# Side chains at an interface: a minibinder for a bacterial PIN domain protein

The target is a bacterial PIN domain-containing protein.

Target sequence: MIAVDTNIIVRLLTNDDVSQARRAAEIIRNNEVFVTKTVLLETEWVLRYAYRIDRNTLADSVKRFLSLSNVHAEDPGSVTKAISWHESGLDFADALHLASANRAEKFVTFDRDMVKKSKEITDRYIPEVVEA

Starting binder sequence: SRDDEIALFRFEQAIVALAQNPDKDAEAVLESLEPDLGHPAVARAFGDGGEPSLENAEGLSPLDRRIVEYLLENPEFREQVREFMARRAERARQ

Backbone model:
């Protein structure tokens, strides 16, 4: 089993460098691949802000990547929740932070939009998101 | 199979990349995919699987919708893919 960095995933999803995209595909094809939550977070940020991919297309691309049979996310239960909550309207970083905070009763933030959007989620294991 | 999954995934992401960047060179993208275009999963999804359609677009994922939209808007690209796959098949027979 190997772990890959953000750039491996970015090349694979964007095809912006032909030789690196081909090499990244070869690496994924020939290995069991582990993807950390921090790499997922960075990957989403890079693709949203540096590559300007719209949020819904990007979420679906990440979801399909993680659905490959030889690709394994860290803490897959929390990652699955984070993707679902992101599809329901949360920013991906917020969703991943919140899903990873599963031992907390409350999640404290200055972000009023996050507080509002979290109340629309029906998952009963979500921490209560409260304004600071 | 894993090879089929990855070949199809690569093709789908390449279509999305072309849809996101209209100035991107479609022939260069197809050349980057050459190892993957020969896989049966890609042929089934693209070739004889039917014509792309936005009927029931509400049931499509955002990525699938982007793929279908690109294929509908770019019939020359569909023909380029068919020609590329045909050339690849002819070379393999030689």
């Amino acid at each position: 089993m190997i772990a890959v960095d953000t750039n491996i995933i970015v090349r694979l999803l964007t095809n912006d460098d032909v030789s690196q995209a081909r090499r990244a595909a070869e690496i994924i094809r020939n290995n069991e691949v582990f993807v950390t939550k921090t790499v997922l977070l960075e990957t989403e940020w890079v693709l949203r802000y540096a590559y300007r991919i719209d949020r819904n297309t990007l979420a679906d691309s990440v979801k399909r990547f993680l659905s490959l049979s030889n690709v394994h996310a860290e803490d897959p239960g929390s990652v699955t929740k984070a993707i679902s909550w992101h599809e329901s309207g949360l920013d991906f970083a917020d969703a991943l932070h919140l899903a990873s905070a599963n031992r907390a009763e409350k999640f404290v933030t200055f972000d009023r939009d996050m507080v509002k959007k979290s109340k629309e989620i029906t998952d009963r294991y979500i921490p209560e998101v409260v304004e600071a | 199979s894993r090879d089929d999954e990855i070949a199809l995934f690569r093709f789908e992401q390449a279509i999305v990349a072309l849809a996101q960047n209209p100035d991107k060179d479609a022939e260069a993208v197809l050349e980057s995919l050459e190892p993957d275009l020969g896989h049966p999963a890609v042929a089934r999804a693209f070739g004889d699987g039917g014509e792309p359609s936005l009927e029931n677009a509400e049931g499509l994922s955002p990525l699938d919708r982007r793929i279908v939209e690109y294929l509908l808007e770019n019939p020359e690209f569909r023909e380029q893919v068919r020609e590329f796959m045909a050339r690849r098949a002819e070379r393999a027979r030689q």

All structures and outcomes described here are model predictions, and none was checked by experiment.

## Step 1: Phe9Ser + Glu31Trp

The starting binder served as the first reference, the best design so far against which each variant was compared. Its Phe9, in helix 1, lay against the target's Leu12, Leu13, Arg64, Phe65 and Leu68. Its Glu31, in helix 2, made a backbone hydrogen bond to target Arg22.

Once Phe9Ser + Glu31Trp was introduced, the binder became a far weaker one in the prediction, with no reliable placement on the target. A small polar serine probably could not cover the hydrophobic patch beneath the ring, although the tryptophan may also have contributed.

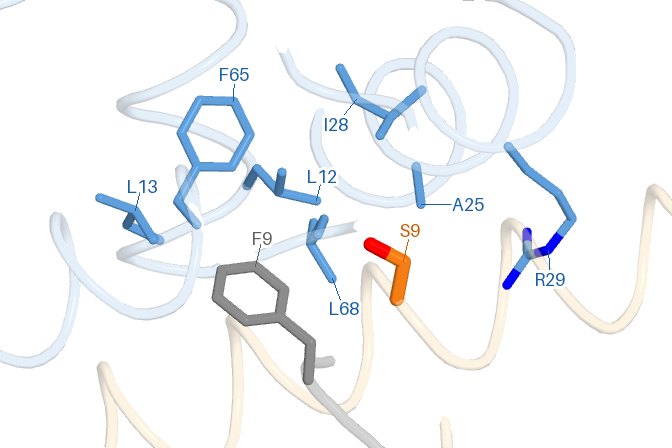
Phe9Ser, overlaid on the reference pose near target Leu12, Leu13, Phe65 and Leu68, with the old side chain gray, the new one orange and target residues blue. Only one of the repeated predictions is pictured each time, with dashes for its possible hydrogen bonds; the text counts only contacts that most of the models share.

## Step 2: Phe9Ala + Asp64Asn

Here the ring of Phe9 was cut back to a methyl group. Binder Asp64, in helix 4, which formed a salt bridge with the target's own Arg64, became a neutral amide.

With Phe9Ala + Asp64Asn, the binder was predicted to hold the target much less firmly. The model found no convincing arrangement for the pair. Alanine is nonpolar but probably too small for this patch; the effect of the missing charge could not be separated.

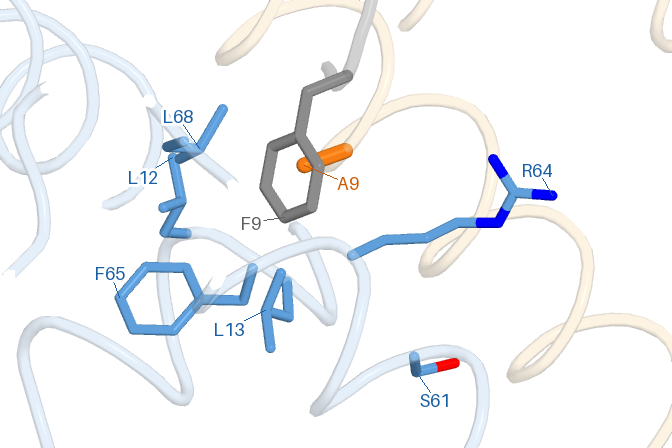
Phe9Ala with target Leu12, Leu13, Arg64, Phe65 and Leu68.

## Step 3: Arg2Lys + Glu5Leu

Both positions sat at the start of binder helix 1. Arg2 hydrogen-bonded to the backbone of target Arg29, paired with Glu32 and rested against Asn70. Glu5 hydrogen-bonded to both the backbone and side chain of Ser69, in a target loop.

Of the two, the reference and this variant, the better predicted binder was the reference, by a wide margin. The variant's position was uncertain. Lysine keeps the charge but lacks arginine's broad hydrogen-bonding group, and a leucine side chain cannot hydrogen-bond at all. Either loss might have loosened this end of the helix.

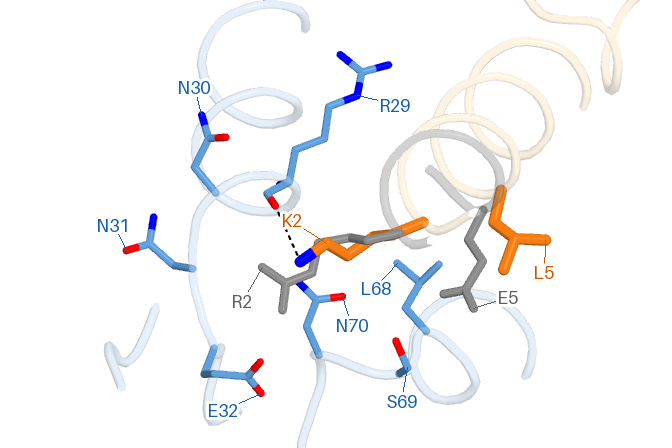
Arg2Lys + Glu5Leu near target Arg29, Glu32, Ser69 and Asn70.

## Step 4: Phe9Val

Binder Phe9 was now changed alone, placing a branched hydrophobic residue over the target's leucines and Phe65.

The Phe9Val variant was expected to bind far less tightly than the reference, and no dependable complex emerged. This change isolated position 9 and suggested that hydrophobicity alone was insufficient. Valine is short, and also suits a helix less well than phenylalanine.

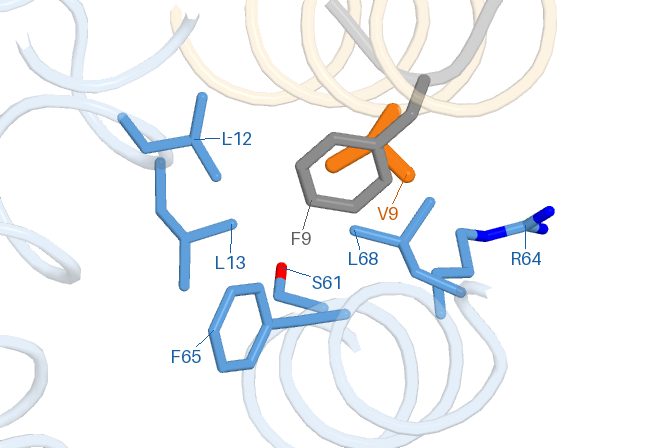
Phe9Val with target Leu12, Leu13, Arg64, Phe65 and Leu68.

## Step 5: Gly38Leu + Asp64Gln

Gly38 lay in a binder loop without lasting target contact. Binder Asp64 supplied the salt bridge to target Arg64.

Once Gly38Leu + Asp64Gln was introduced, the model made the binder a tighter one, and this variant became the reference. Leu38 stayed clear of the target, and Gln64 only grazed Arg64. Binder Gln20 gained a hydrogen bond to target Asp54. Meanwhile, binder Ser61 lost its hydrogen bond to target Arg64, Pro62 left Asn56, and the Leu63 backbone released Asp60.

These contacts did not readily explain the gain, and neither change could take sole credit. The salt bridge was evidently dispensable, at least alongside Leu38.

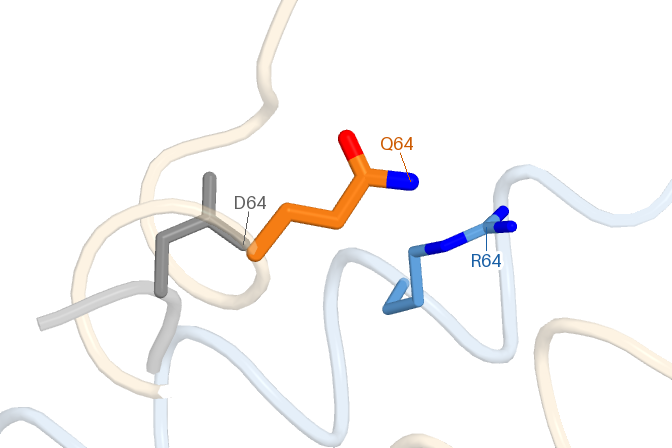
Asp64Gln in the binder beside the target's Arg64.

## Step 6: Phe9Ala + Leu63Ile

Binder Phe9 again gave up its ring over the hydrophobic patch. Leu63, in binder helix 4, which leaned on target Asp60 and Arg64, became its isomer isoleucine.

With Phe9Ala + Leu63Ile, the modelled binder held the target much less firmly and could not be placed with confidence. Given step 4, shrinking position 9 was probably explanation enough, so little could be learned about isoleucine.

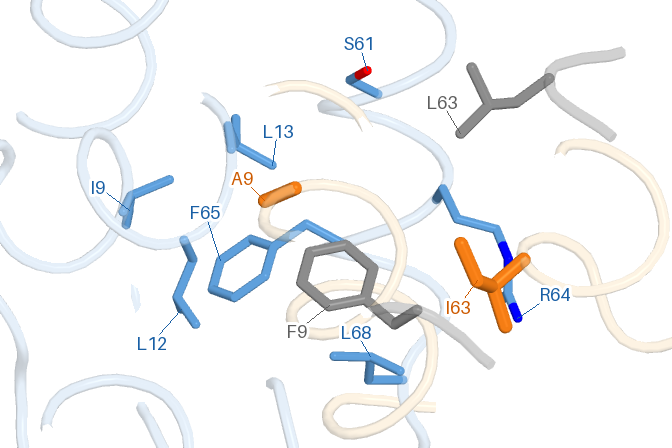
Phe9Ala + Leu63Ile, overlaid on the reference pose near target Leu12, Leu13, Arg64, Phe65 and Leu68.

## Step 7: Leu63Lys + Arg66Asn

Both changes fell in binder helix 4. In the reference, Leu63 touched target Asp60 and Arg64, while Arg66 lay against Asn56 and formed a salt bridge with Asp60.

Between the reference and this variant, the prediction strongly favored the reference. Lys63 still touched Arg64 but no longer Asp60, and Asn66 made no persistent contact. Likely costs were the lost salt bridge and a new positive charge beside the target's arginine, in unknown proportions.

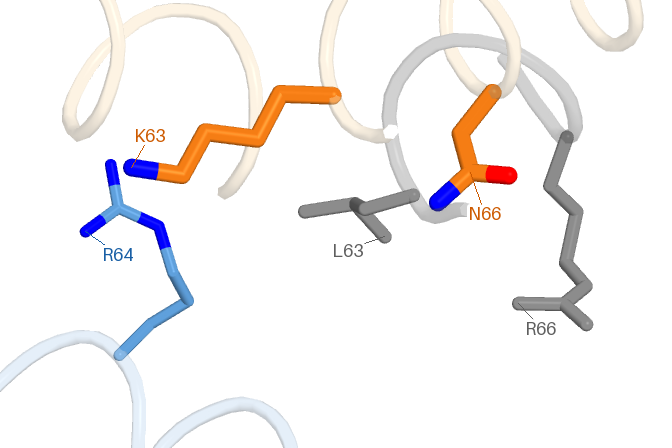
Leu63Lys + Arg66Asn beside target Arg64, with the earlier binder overlaid on the new pose.

## Step 8: Gln13Met + Lys24Leu

Gln13, one helical turn beyond Phe9 in the binder, touched target Leu13 and hydrogen-bonded to target Ser61. Lys24, in a binder loop, only brushed target Thr14, Asn15 and Asp16.

The Gln13Met + Lys24Leu variant was predicted to bind more tightly than the reference, and both changes were carried forward. Met13 nestled against target Leu13, Ser61 and Arg64, Leu24 settled against Asp16, and binder Ile6 reached target Leu68. Flexible, nonpolar methionine plausibly extended the hydrophobic contact around Phe9, outweighing the lost hydrogen bond, though Leu24 may have shared in the gain.

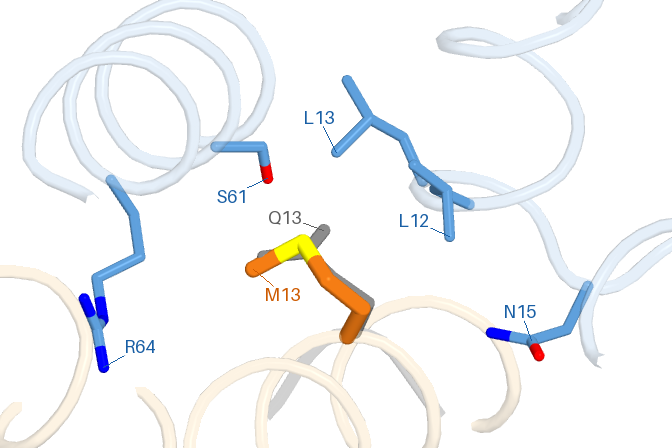
Gln13Met among target Leu12, Leu13, Asn15, Ser61 and Arg64.

## Step 9: Ala17Leu + Glu34Arg

Ala17, further along binder helix 1, touched target Thr14. Glu34, in a binder loop, formed a salt bridge with target Arg29.

Once Ala17Leu + Glu34Arg was introduced, the computed binding became weaker. Leu17 reached target Tyr51 and Ile53 as well as Thr14, but Arg34 had no stable partner. Binder Asp3, Arg10 and Val16 gained contacts, while Ile6 lost target Leu68, Phe9 lost Leu12 and Met13 lost Arg64. The bulkier leucine may have shifted the helix, or the reversed charge may have been repelled by the target's arginines.

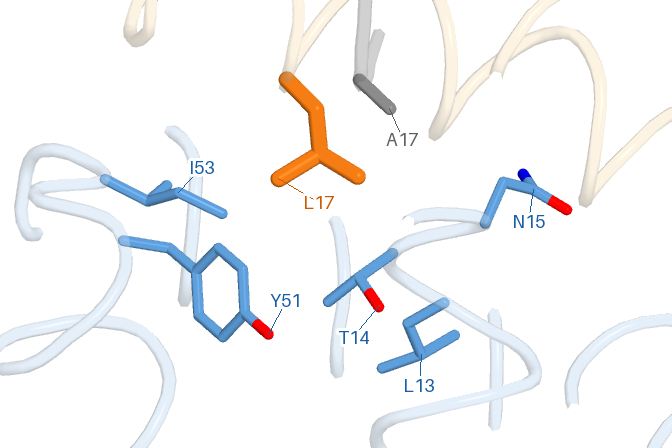
Ala17Leu near target Thr14, Tyr51 and Ile53.

## Step 10: Gln20His

Gln20, late in binder helix 1, hydrogen-bonded to target Asp54 and lay against Thr57.

With Gln20His, the binder was predicted to hold the target about as firmly, and the reference was retained. His20 preserved both interactions and added a hydrogen bond to Thr57. Either polar side chain apparently suited this spot; an extra hydrogen bond may bring little when it merely replaces one to water.

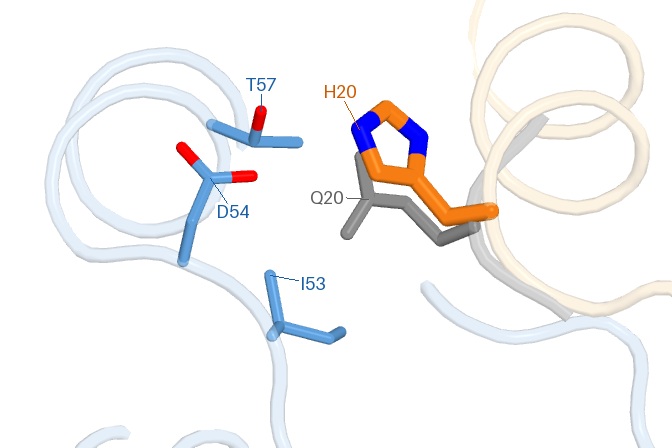
Gln20His beside target Ile53, Asp54 and Thr57.

## Step 11: Arg2Trp + Phe9Gln

Binder Arg2 engaged target Arg29, Glu32 and Asn70. Phe9 covered its usual patch, which in this reference included target Ile28.

Of the two designs, the reference was by far the better predicted binder, and the variant had no trustworthy docked position. Tryptophan could not supply a salt bridge to Glu32, and glutamine offered a polar amide to a largely nonpolar surface. The change at position 9 may have sufficed on its own.

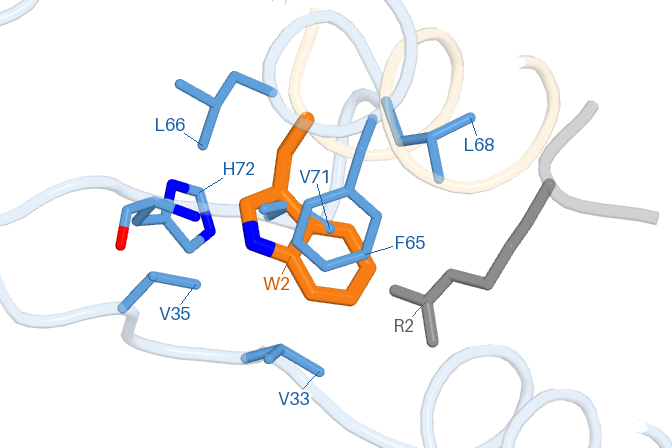
Arg2Trp, overlaid on the reference pose, with target Val33, Val35, Phe65, Leu66, Leu68, Val71 and His72.

## Step 12: Phe9Thr

Threonine, shaped like valine but bearing a hydroxyl, replaced binder Phe9 over the same hydrophobic patch.

The Phe9Thr variant was expected to bind much less tightly than the reference. Again, the model could not settle on a complex. Every replacement tried here, polar or not, was smaller and nonaromatic, which pointed to a need for the ring's broad hydrophobic surface.

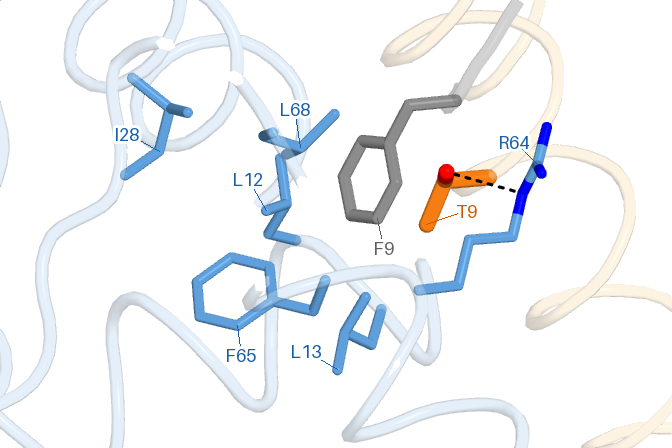
Phe9Thr among target Leu12, Leu13, Ile28, Arg64, Phe65 and Leu68.

## Step 13: Glu5Arg

Binder Glu5, hydrogen-bonded to the backbone and side chain of target Ser69, was changed alone.

Once Glu5Arg was introduced, the binder became a far weaker one in the model, with no clear binding arrangement. Glutamate accepts hydrogen bonds, whereas arginine's side chain donates them and is longer and oppositely charged. The Ser69 loop probably required an acceptor, which the leucine of step 3 also lacked.

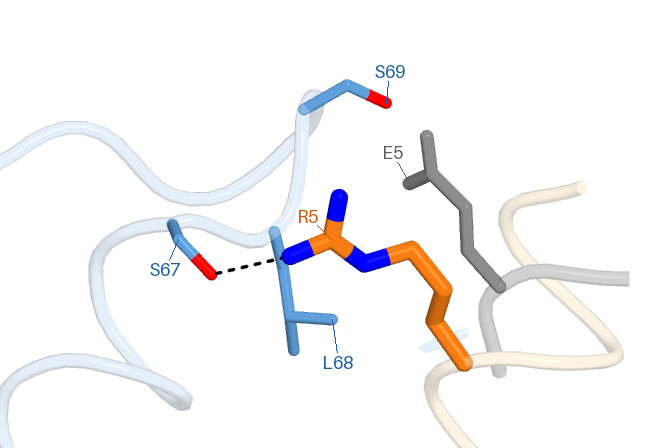
Glu5Arg beside target Ser67, Leu68 and Ser69.

## Step 14: Asp3Trp + Glu5Gln

Asp3, in binder helix 1, formed a salt bridge with target Arg29, while Glu5 held Ser69. Both changes removed a negative charge.

With Asp3Trp + Glu5Gln, the predicted hold on the target was less firm, though the drop was milder than in step 13. Trp3 lay against Arg29, and Gln5 kept the hydrogen bonds to Ser69, consistent with the need for an acceptor. The cost may have come from the lost salt bridge, weaker bonding by a neutral amide, or both.

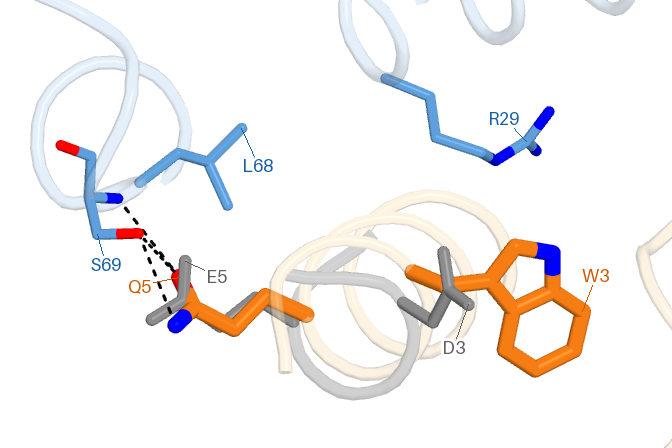
Asp3Trp + Glu5Gln with target Arg29, Leu68 and Ser69.

## Step 15: Leu8Val

Leu8, adjacent to Phe9 in binder helix 1, made only glancing contact with target Arg64.

Of the reference and the Leu8Val variant, neither was clearly the better predicted binder, so leucine stayed. Val8 likewise only skimmed Arg64. This position seemed too peripheral for a modest size change to matter.

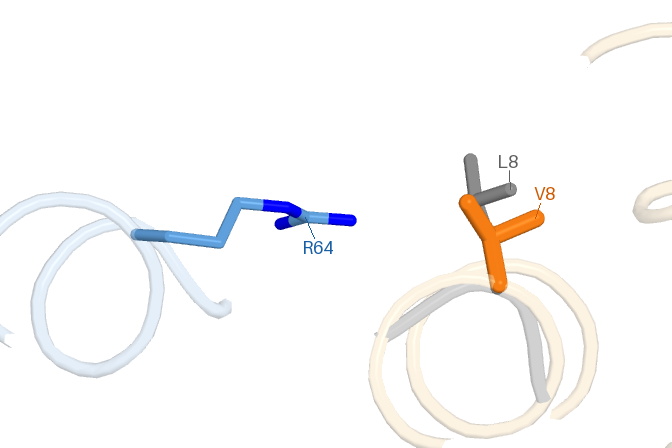
Leu8Val beside target Arg64.

## Step 16: Pro35Glu

Pro35 sat in a binder loop, between Glu34 and Asp36, with no sustained target contact.

The Pro35Glu variant was predicted to bind more tightly than the reference and replaced it. Glu35 itself stayed off the target. However, binder Glu34 gained a salt bridge to target Arg22, Glu12 lay closer against Arg64, and Arg66 hydrogen-bonded to the Asn56 backbone. The benefit was probably indirect: removing proline may have let the loop reposition, and the added negative charge may have suited the target's nearby arginines.

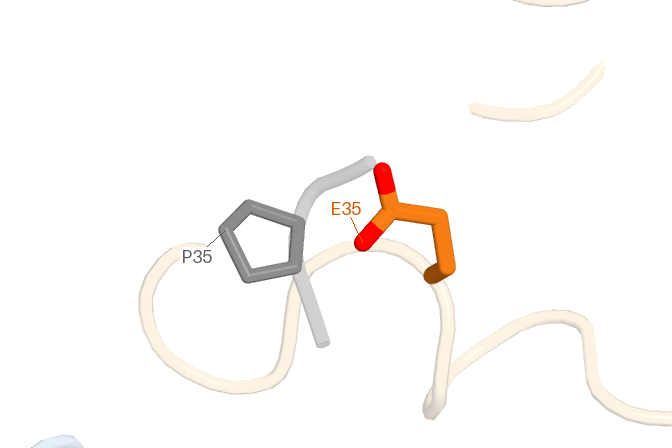
Pro35Glu, with the earlier binder overlaid on the new pose and no target residue close enough to be drawn.

## The resulting design

The best design overall came from step 16 and carried Gln13Met + Lys24Leu + Pro35Glu + Gly38Leu + Asp64Gln. It was predicted to bind far better than the starting binder, with a confidently modelled interface.

Final binder sequence: SRDDEIALFRFEMAIVALAQNPDLDAEAVLESLEEDLLHPAVARAFGDGGEPSLENAEGLSPLQRRIVEYLLENPEFREQVREFMARRAERARQ

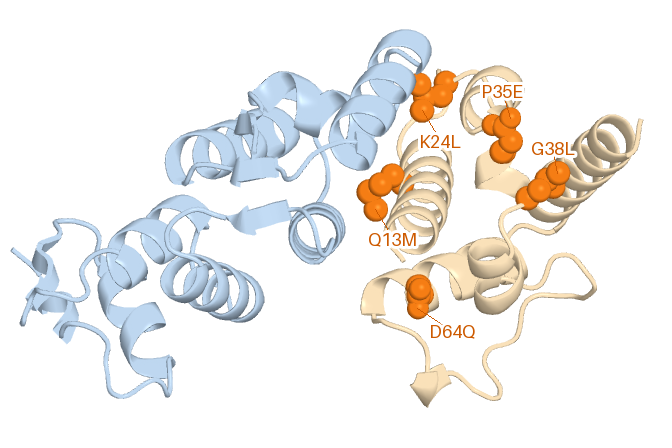
The whole final complex, with the target pale blue, the binder pale orange and side chains that differ from the start as orange spheres.

## What this target wants from a binder

The predictions favored an interface built around binder helix 1, with the large aromatic Phe9 covering target Leu12, Leu13, Phe65 and Leu68, flanked by nonpolar Ile6 and Met13. They also favored a hydrogen-bond acceptor at position 5, with glutamate the best-supported choice, facing target Ser69.

Around these, the favored designs matched the target's charges: binder Arg2 met Glu32, Asp3 and Asp36 met Arg29, Glu34 met Arg22, Glu12 met Arg64, and Arg66 met Asp60, with Leu63 lying alongside. None of these was tested alone. Glutamate was preferred to proline at binder position 35, while position 20 accepted glutamine or histidine and position 8 leucine or valine.

Above all, the predictions argued against a smaller or polar residue at binder position 9 and against arginine at position 5. Less decisively, because the changes came in pairs, they discouraged replacing Arg2, removing the charge of Asp3 or Arg66, or reversing that of Glu34.